# Mutating a minibinder against a Pedobacter PemK-like toxin

Target, a PemK-like, MazF-like toxin from Pedobacter: MNNPNIEANKGDILWSNNNLNKSGRTAHYMVFMKPYDKHYFVGAMITHSKKFDNLPLEESYLKKTDSFGKGHKVVYDNSLVVSQPLFKKLDWQPFEKVGELTAEGIAFIEKHILGSAPGFYYDNV

Starting binder, 93 residues: SKSIVEQLEEAADNGESALDILKTFYEGVEAASVEDIDDAMMGMELLISIMDEMDEKGEEESTPEEKELMNKLFKLISKLIAEKPEEYVRLRQ

The predicted pose of the binder on its target:
């Protein structure tokens, strides 16, 4: 299920600092879920904030190693996910793959994040 | 005039409360048009970064008013992206 304008699979954890660099803040990790259209993809943003009913992730939702046995850059550290899906613009490439969700983690995001989004979001995805 | 991102940066730098920062962002997004989609999207990520900083300082709880504003912000930004004309997005690339 690759996005033809971004080489990512559902559940890949992506990072790019291209959209916030001038603020002196680093961008958040973003779970890629699916393409939206030719300009945007949609996913779930990882945070450490407990505000706004953000949903805690379980350690079992994040893969520890890649397919070669190498540790992912992203490790579970009491991480949460923003409770609503967010968009990223494809023009903000490059995105670095820094981790992966497990199948359990993907199912969690699909059920609780994508399943809770406003109706007009689903009408266009 | 100042972008949404610039307004949020200024509010955070001035030590404004979470509620006041959310109100500033909401007013900016409410007035936004399709031309401002990138600014609004960058503003949301910046807002989440600011809230991470507040959470680290021990401001972990959100009030019902703050939660309501955040939910409204998600809906407004999603609406802007869903309703954008394909022709307009091409011009903004």
């Amino acid at each position: 299920m690759n996005n033809p304008n971004i080489e990512a699979n559902k559940g890949d954890i992506l990072w790019s600092n291209n959209n916030l660099n001038k603020s002196g803040r680093t961008a958040h990790y973003m779970v890629f879920m699916k393409p939206y259209d030719k300009h945007y993809f949609v996913g779930a943003m990882i945070t450490h904030s407990k505000k706004f009913d953000n949903l805690p992730l379980e350690e079992s939702y994040l893969k520890k190693t890649d397919s070669f046995g190498k540790g992912h850059k992203v490790v579970y550290d009491n991480s949460l996910v923003v409770s609503q899906p967010l968009f990223k613009k494809l023009d903000w490439q490059p995105f670095e793959k820094v981790g992966e969700l497990t199948a359990e983690g993907i199912a969690f995001i699909e059920k609780h994040i994508l399943g809770s989004a406003p109706g007009f979001y689903y009408d266009n995805v | 005039s100042k972008s949404i991102v610039e307004q949020l940066e200024e509010a955070a730098d001035n030590g404004e409360s979470a509620l006041d920062i959310l109100k500033t962002f909401y007013e900016g997004v409410e007035a936004a048009s399709v031309e401002d989609i990138d600014d609004a999207m960058m503003g949301m990520e910046l807002l989440i970064s600011i809230m991470d900083e507040m959470d680290e300082k021990g401001e972990e709880e959100s009030t019902p008013e703050e939660k309501e504003l955040m939910n409204k912000l998600f809906k407004l930004i999603s609406k802007l992206i869903a309703e954008k004309p394909e022709e307009y997005v091409r011009l903004r690339q």

The binder's third helix lay across the site. One end met the target's Tyr40, Phe87 and Trp92, the middle faced His28, Met45 and Lys88, and the other end reached the loop from Thr47 to Asp53. The fourth helix ran alongside.

All structures and binding outcomes here were computed, not measured. Each round mutated the reference, the best design up to that point.

## Round 1

The binder received tyrosine in place of Glu59, tryptophan in place of Glu66 and phenylalanine in place of Lys84. On the target, Glu59's backbone had hydrogen-bonded to Lys51, Glu66 had grazed Phe52, and Lys84 had paired with Asp37 and rested on Tyr40. The variant was predicted to bind far more loosely. No reliable pose emerged, leaving the cause unresolved.

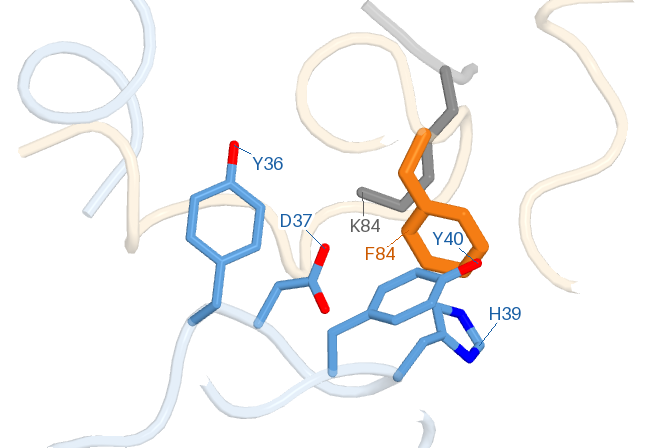
Phenylalanine (orange) in place of Lys84 (gray), laid onto the reference pose near target Asp37 and Tyr40 (blue). Here and below, any dashes link polar atoms that lie close in one sampled model; some don't hold up in repeat predictions, and the text doesn't count them.

## Round 2

Serine went in place of Glu9, which had touched target Ser23, and tyrosine in place of Met51, which had lain against target Lys51 and Phe52. Predicted binding fell. The serine only brushed target Arg25. The tyrosine kept methionine's partners, but nearby backbone hydrogen bonds rearranged, perhaps to accommodate the rigid ring.

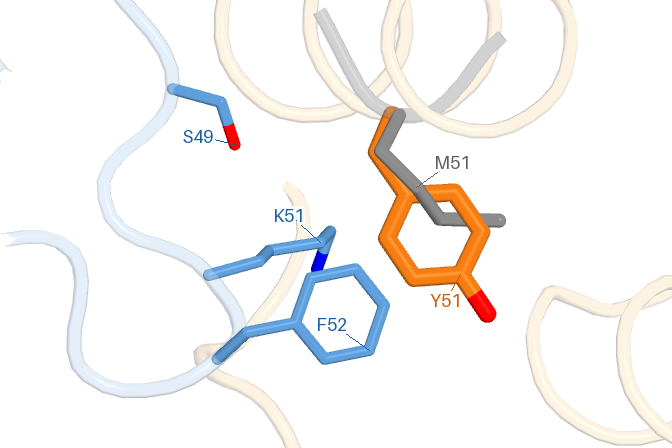
Tyrosine in place of Met51, with target Lys51 and Phe52.

## Round 3

Tryptophan went in place of Glu45, which had hydrogen-bonded to the target's Asn19 and His28 backbone, touched Ala27 and Met45, and formed a salt bridge with Lys88. In a word, the prediction was worse. The ring reached target Met30, Leu86 and the Phe87 backbone, and the pose shifted. The new packing apparently could not replace the carboxylate's interactions.

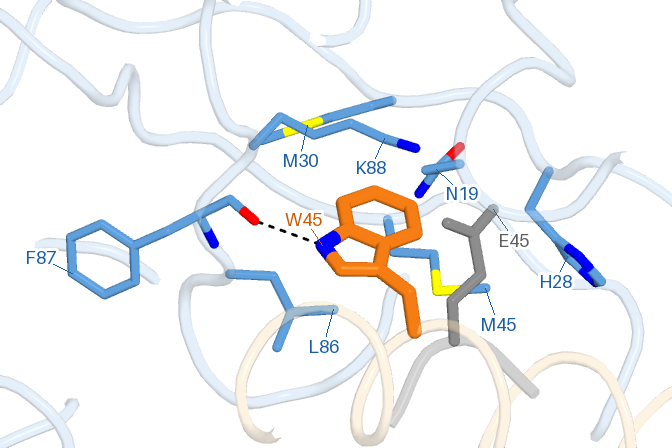
Tryptophan in place of Glu45, with target Asn19, His28, Met30 and Lys88.

## Round 4

Glutamine went in place of Met41, which had nestled among target Tyr40, Phe87, Lys88 and Trp92. Modelled recognition of the target was far poorer. The glutamine retained only Phe87, and the binder moved. An amide is costly to strip of water, so it probably suited this aromatic patch poorly.

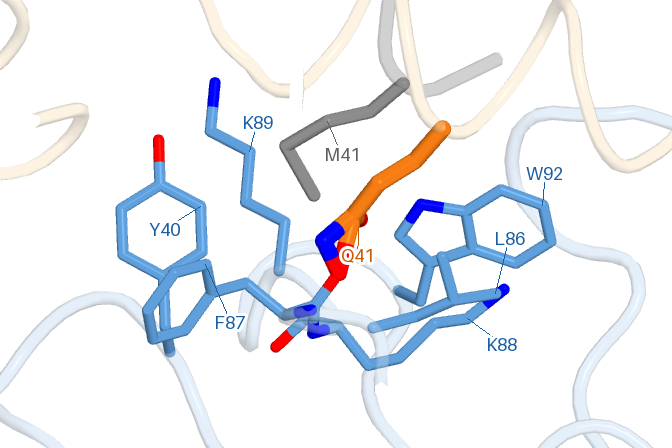
Glutamine in place of Met41, with target Tyr40, Phe87 and Trp92.

## Round 5

The mutations were alanine in place of Glu9, beside target Ser23, and glutamine in place of Ser62, which had touched target Phe52 and hydrogen-bonded to its backbone. They left the predicted hold much looser. The complex had no dependable pose from which to read a reason.

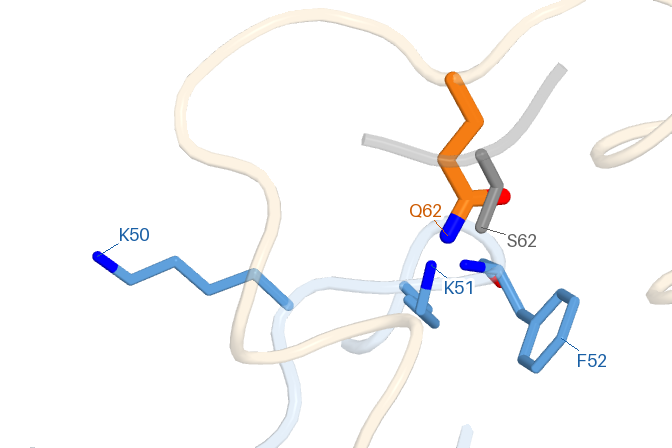
Glutamine in place of Ser62, laid onto the reference pose near target Lys51 and Phe52.

## Round 6

Tyrosine went in place of both Ser62, at target Phe52, and Val89, at target His39. The pair sharply reduced predicted affinity. Both rings kept those neighbours, but the binder's Met51 and Glu61 lost target Lys51. Crowding at that loop was plausible, though neither mutation was tested alone.

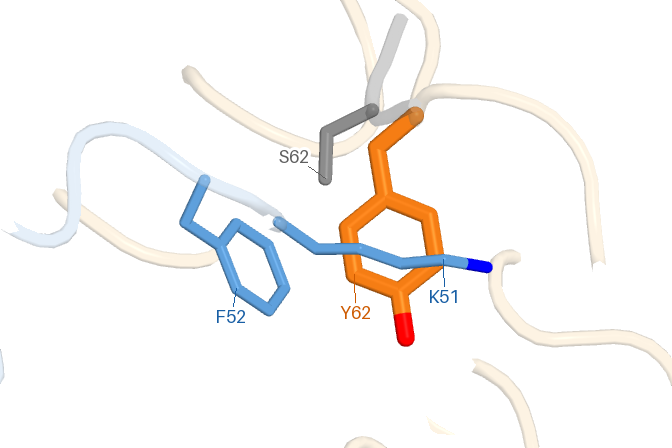
Tyrosine in place of Ser62, with target Lys51 and Phe52.

## Round 7

This round put aspartate in place of Glu59, glutamine in place of Phe74 and isoleucine in place of Arg90. Glu59's backbone had bonded to target Lys51, Phe74 had covered target Val82, Gln84 and Leu86, and Arg90 had no regular partner. The variant was expected to bind far more loosely. The aspartate merely grazed target Lys50, the isoleucine found no partner, and the glutamine kept only Gln84. Lost hydrophobic packing may have contributed.

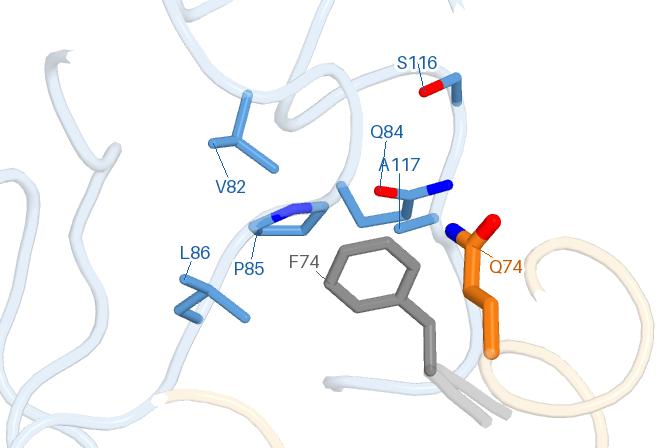
Glutamine in place of Phe74, with target Val82, Gln84 and Leu86.

## Round 8

Alanine went in place of Glu45, the partner of target Asn19, His28 and Lys88. Computed binding fell. The methyl group hardly reached the target, and the binder's Asp52 lost its hydrogen bond to His28. Since large and small replacements both scored below glutamate, its polar interactions probably mattered more than its size.

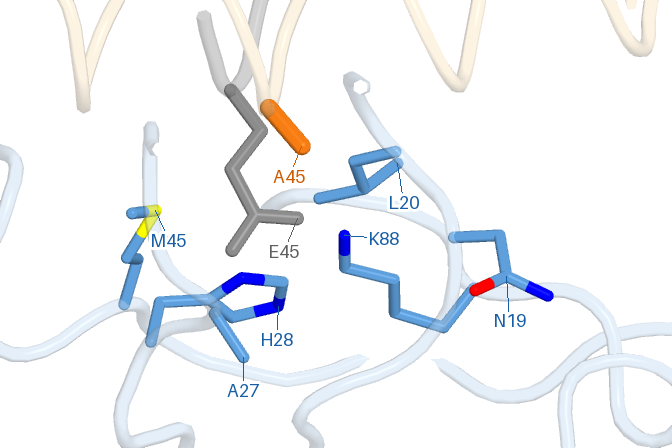
Alanine in place of Glu45, with target Asn19, His28 and Lys88.

## Round 9

Alanine went in place of Ser62, whose hydroxyl had bonded to the target's Phe52 backbone. The predicted effect was neutral, and the reference stayed. Alanine still touched Phe52, suggesting that the hydrogen bond was dispensable and a small side chain sufficed.

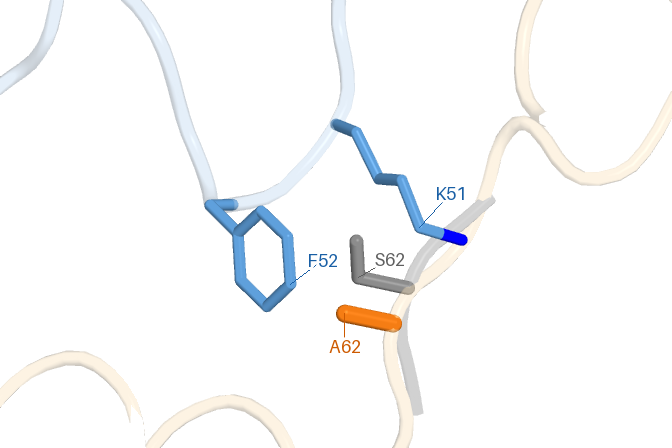
Alanine in place of Ser62, with target Lys51 and Phe52.

## Round 10

Valine went in place of Ile37, which had only skimmed target Tyr40. Predicted recognition was intact, but the mutation was not kept. Valine skimmed the same ring, so the missing carbon had probably contributed little.

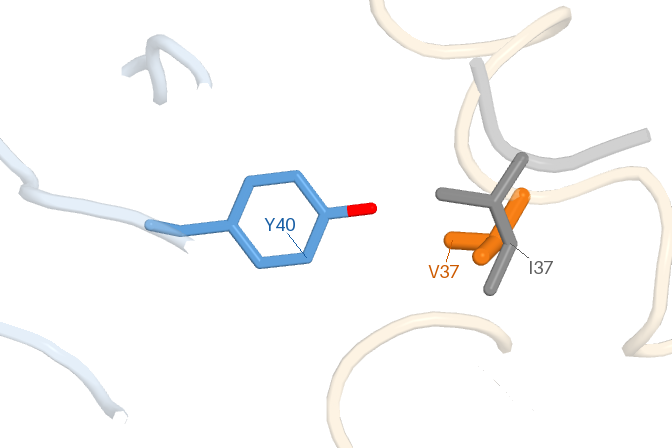
Valine in place of Ile37, with target Tyr40.

## Round 11

The binder took phenylalanine in place of Leu46, and leucine in place of both Ile50 and Glu66. Leu46 had rested on target Arg25, Ile50 had grazed it, and Glu66 had grazed target Phe52. The modelled hold became far looser. The new Phe46 kept Arg25, Leu50 lost touch, and Leu66 settled on Phe52. Packing elsewhere along the third helix thinned, with no obvious single cause.

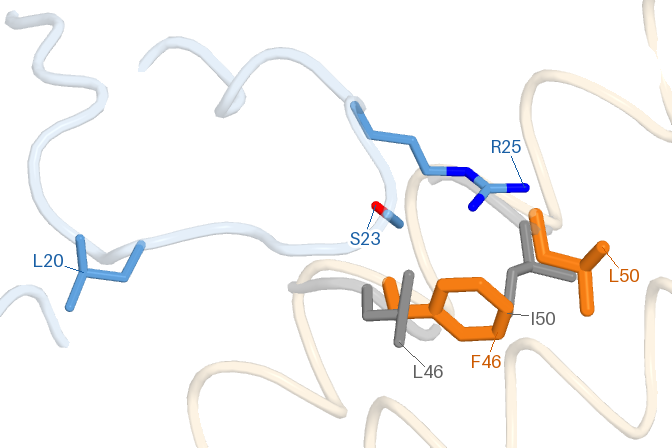
Phenylalanine in place of Leu46 and leucine in place of Ile50, with target Ser23 and Arg25.

## Round 12

Valine went in place of Glu45, methionine in place of Ala82 and glutamate in place of Gln93. Glu45 had held target Asn19, His28 and Lys88, Ala82 had brushed target Tyr36 and Asn124, and Gln93 had no steady partner. Together they reduced predicted affinity. The valine touched target Thr26 and Met45, while the other two made little or no contact. Losing the carboxylate was again a likely contributor.

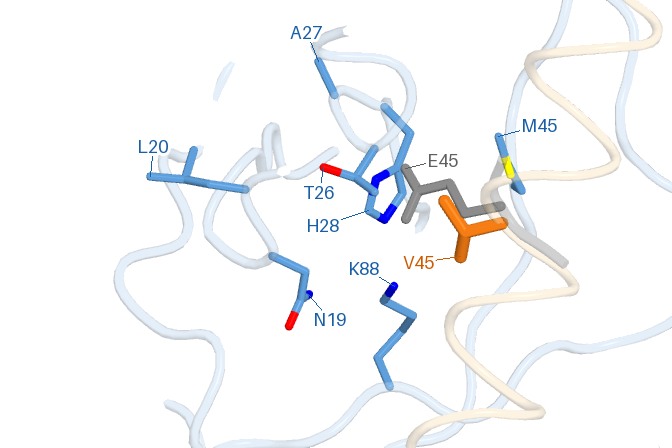
Valine in place of Glu45, with target Thr26, His28, Met45 and Lys88.

## Round 13

Lysine went in place of Glu66, at the edge of target Phe52. The variant was predicted to bind more loosely. The lysine lay against Phe52, but the binder's Met51 lost target Lys51. Reversing the charge near target Lys50 and Lys51 may have been unfavourable, though the contacts did not establish this.

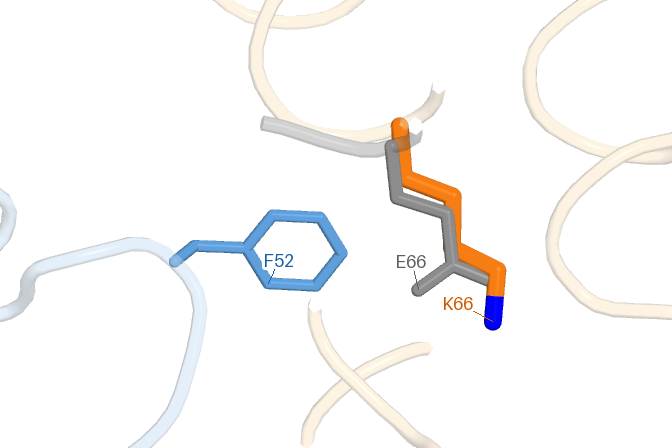
Lysine in place of Glu66, with target Phe52.

## Round 14

Isoleucine went in place of Val89, which had leaned on target His39. Predicted binding stayed level, and the reference was unchanged. Isoleucine kept that contact, as might be expected of a similar branched side chain.

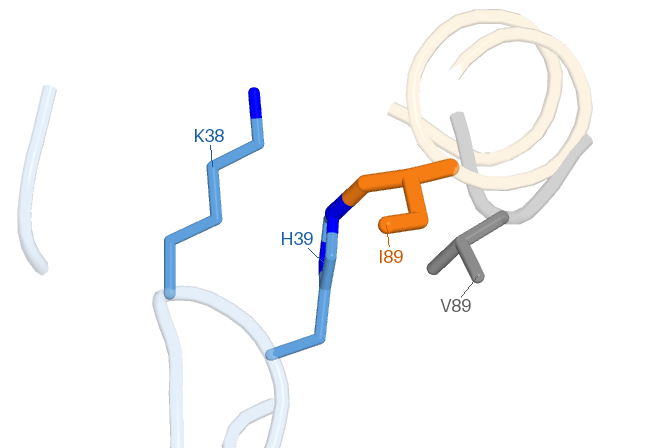
Isoleucine in place of Val89, with target Lys38 and His39.

## Round 15

Glutamine went in place of Met42, which had touched target Trp92, and aspartate in place of Arg92, which had no steady partner. The prediction was better, and this variant became the reference. The glutamine stayed on Trp92, the aspartate found no partner, and the binder's Ile37 settled onto target Tyr40. These small changes did not clearly explain the gain.

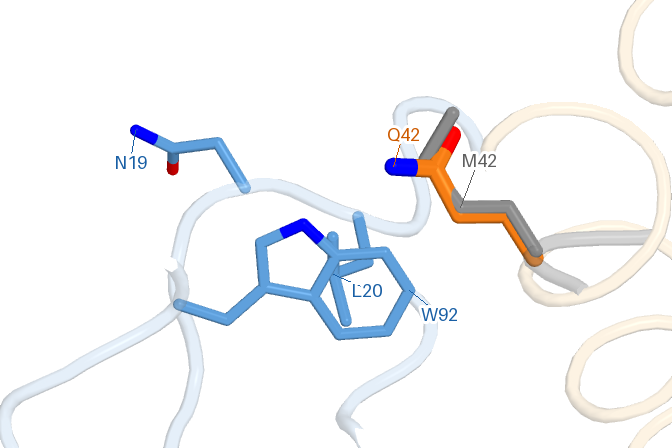
Glutamine in place of Met42, with target Asn19, Leu20 and Trp92.

## Round 16

Glutamate went in place of Asp52, which had hydrogen-bonded to the target's His28, Thr47 and Ser49 backbone. Modelled recognition was better, and the mutation was carried forward. Glutamate kept His28 and Thr47, bonded to the His48 backbone and lay against Ser49. Its extra methylene probably brought the carboxylate more comfortably into this polar pocket.

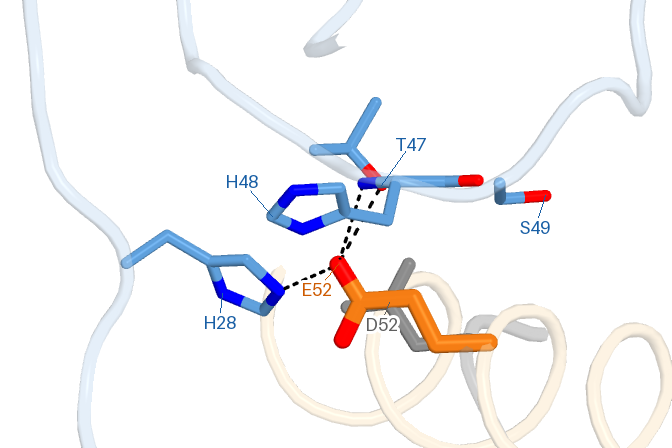
Glutamate in place of Asp52, with target His28, Thr47, His48 and Ser49.

## Round 17

Leucine went in place of both Met41 and Pro85, and arginine in place of Asp92, restoring the original residue. Met41 had occupied the target's aromatic patch, while the other two had no steady contacts. The predicted hold was tighter, and all three were kept. In a shifted pose, Leu41 met target Tyr40, Phe87 and Trp92, Leu85 met Tyr36, Tyr40 and Phe87, and Arg92 hydrogen-bonded to His39. Fuller hydrophobic coverage was a plausible reason, but no mutation was isolated.

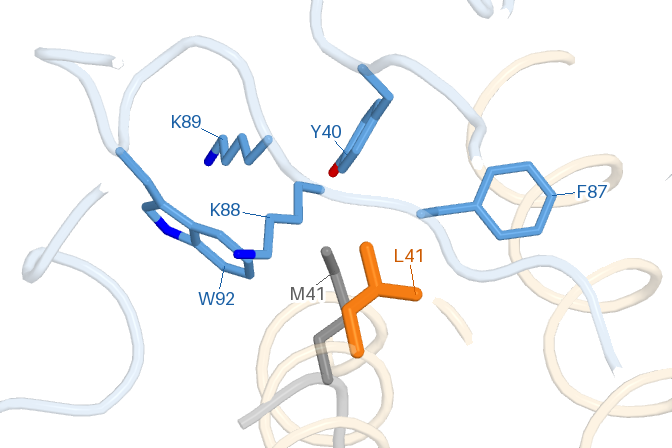
Leucine in place of Met41, with target Tyr40, Phe87 and Trp92.

## The resulting design

The best design, from round 17: SKSIVEQLEEAADNGESALDILKTFYEGVEAASVEDIDDALQGMELLISIMEEMDEKGEEESTPEEKELMNKLFKLISKLIAEKLEEYVRLRQ

It differed from the start by Leu41, Gln42, Glu52 and Leu85. It was predicted to bind far better, with a confidently modelled interface.

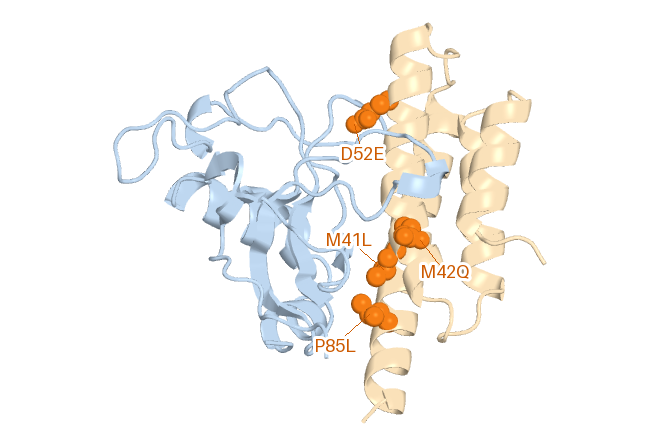
The final complex, with the target pale blue, the binder pale orange and the side chains that differ from the start as orange spheres.

## What this target wants

The predictions favoured a polar centre flanked by hydrophobic packing. At the centre, they preferred glutamate at binder position 45, facing target Asn19, His28 and Lys88, and glutamate over aspartate at 52, facing target His28 and Thr47.

On one flank, they favoured methionine or leucine at binder position 41, against target Tyr40, Phe87 and Trp92, and the best design added Leu85 nearby. On the other, it retained Ile48, Met51, Met70 and Phe74 around target Phe52. Serine or alanine served at binder position 62, and valine or isoleucine at 37 and 89.

The predictions argued against removing the binder's carboxylate at 45, or placing glutamine at 41 or lysine at 66. Larger residues at 51 and 62 and glutamine at 74 also looked risky, although these were tested only in combinations.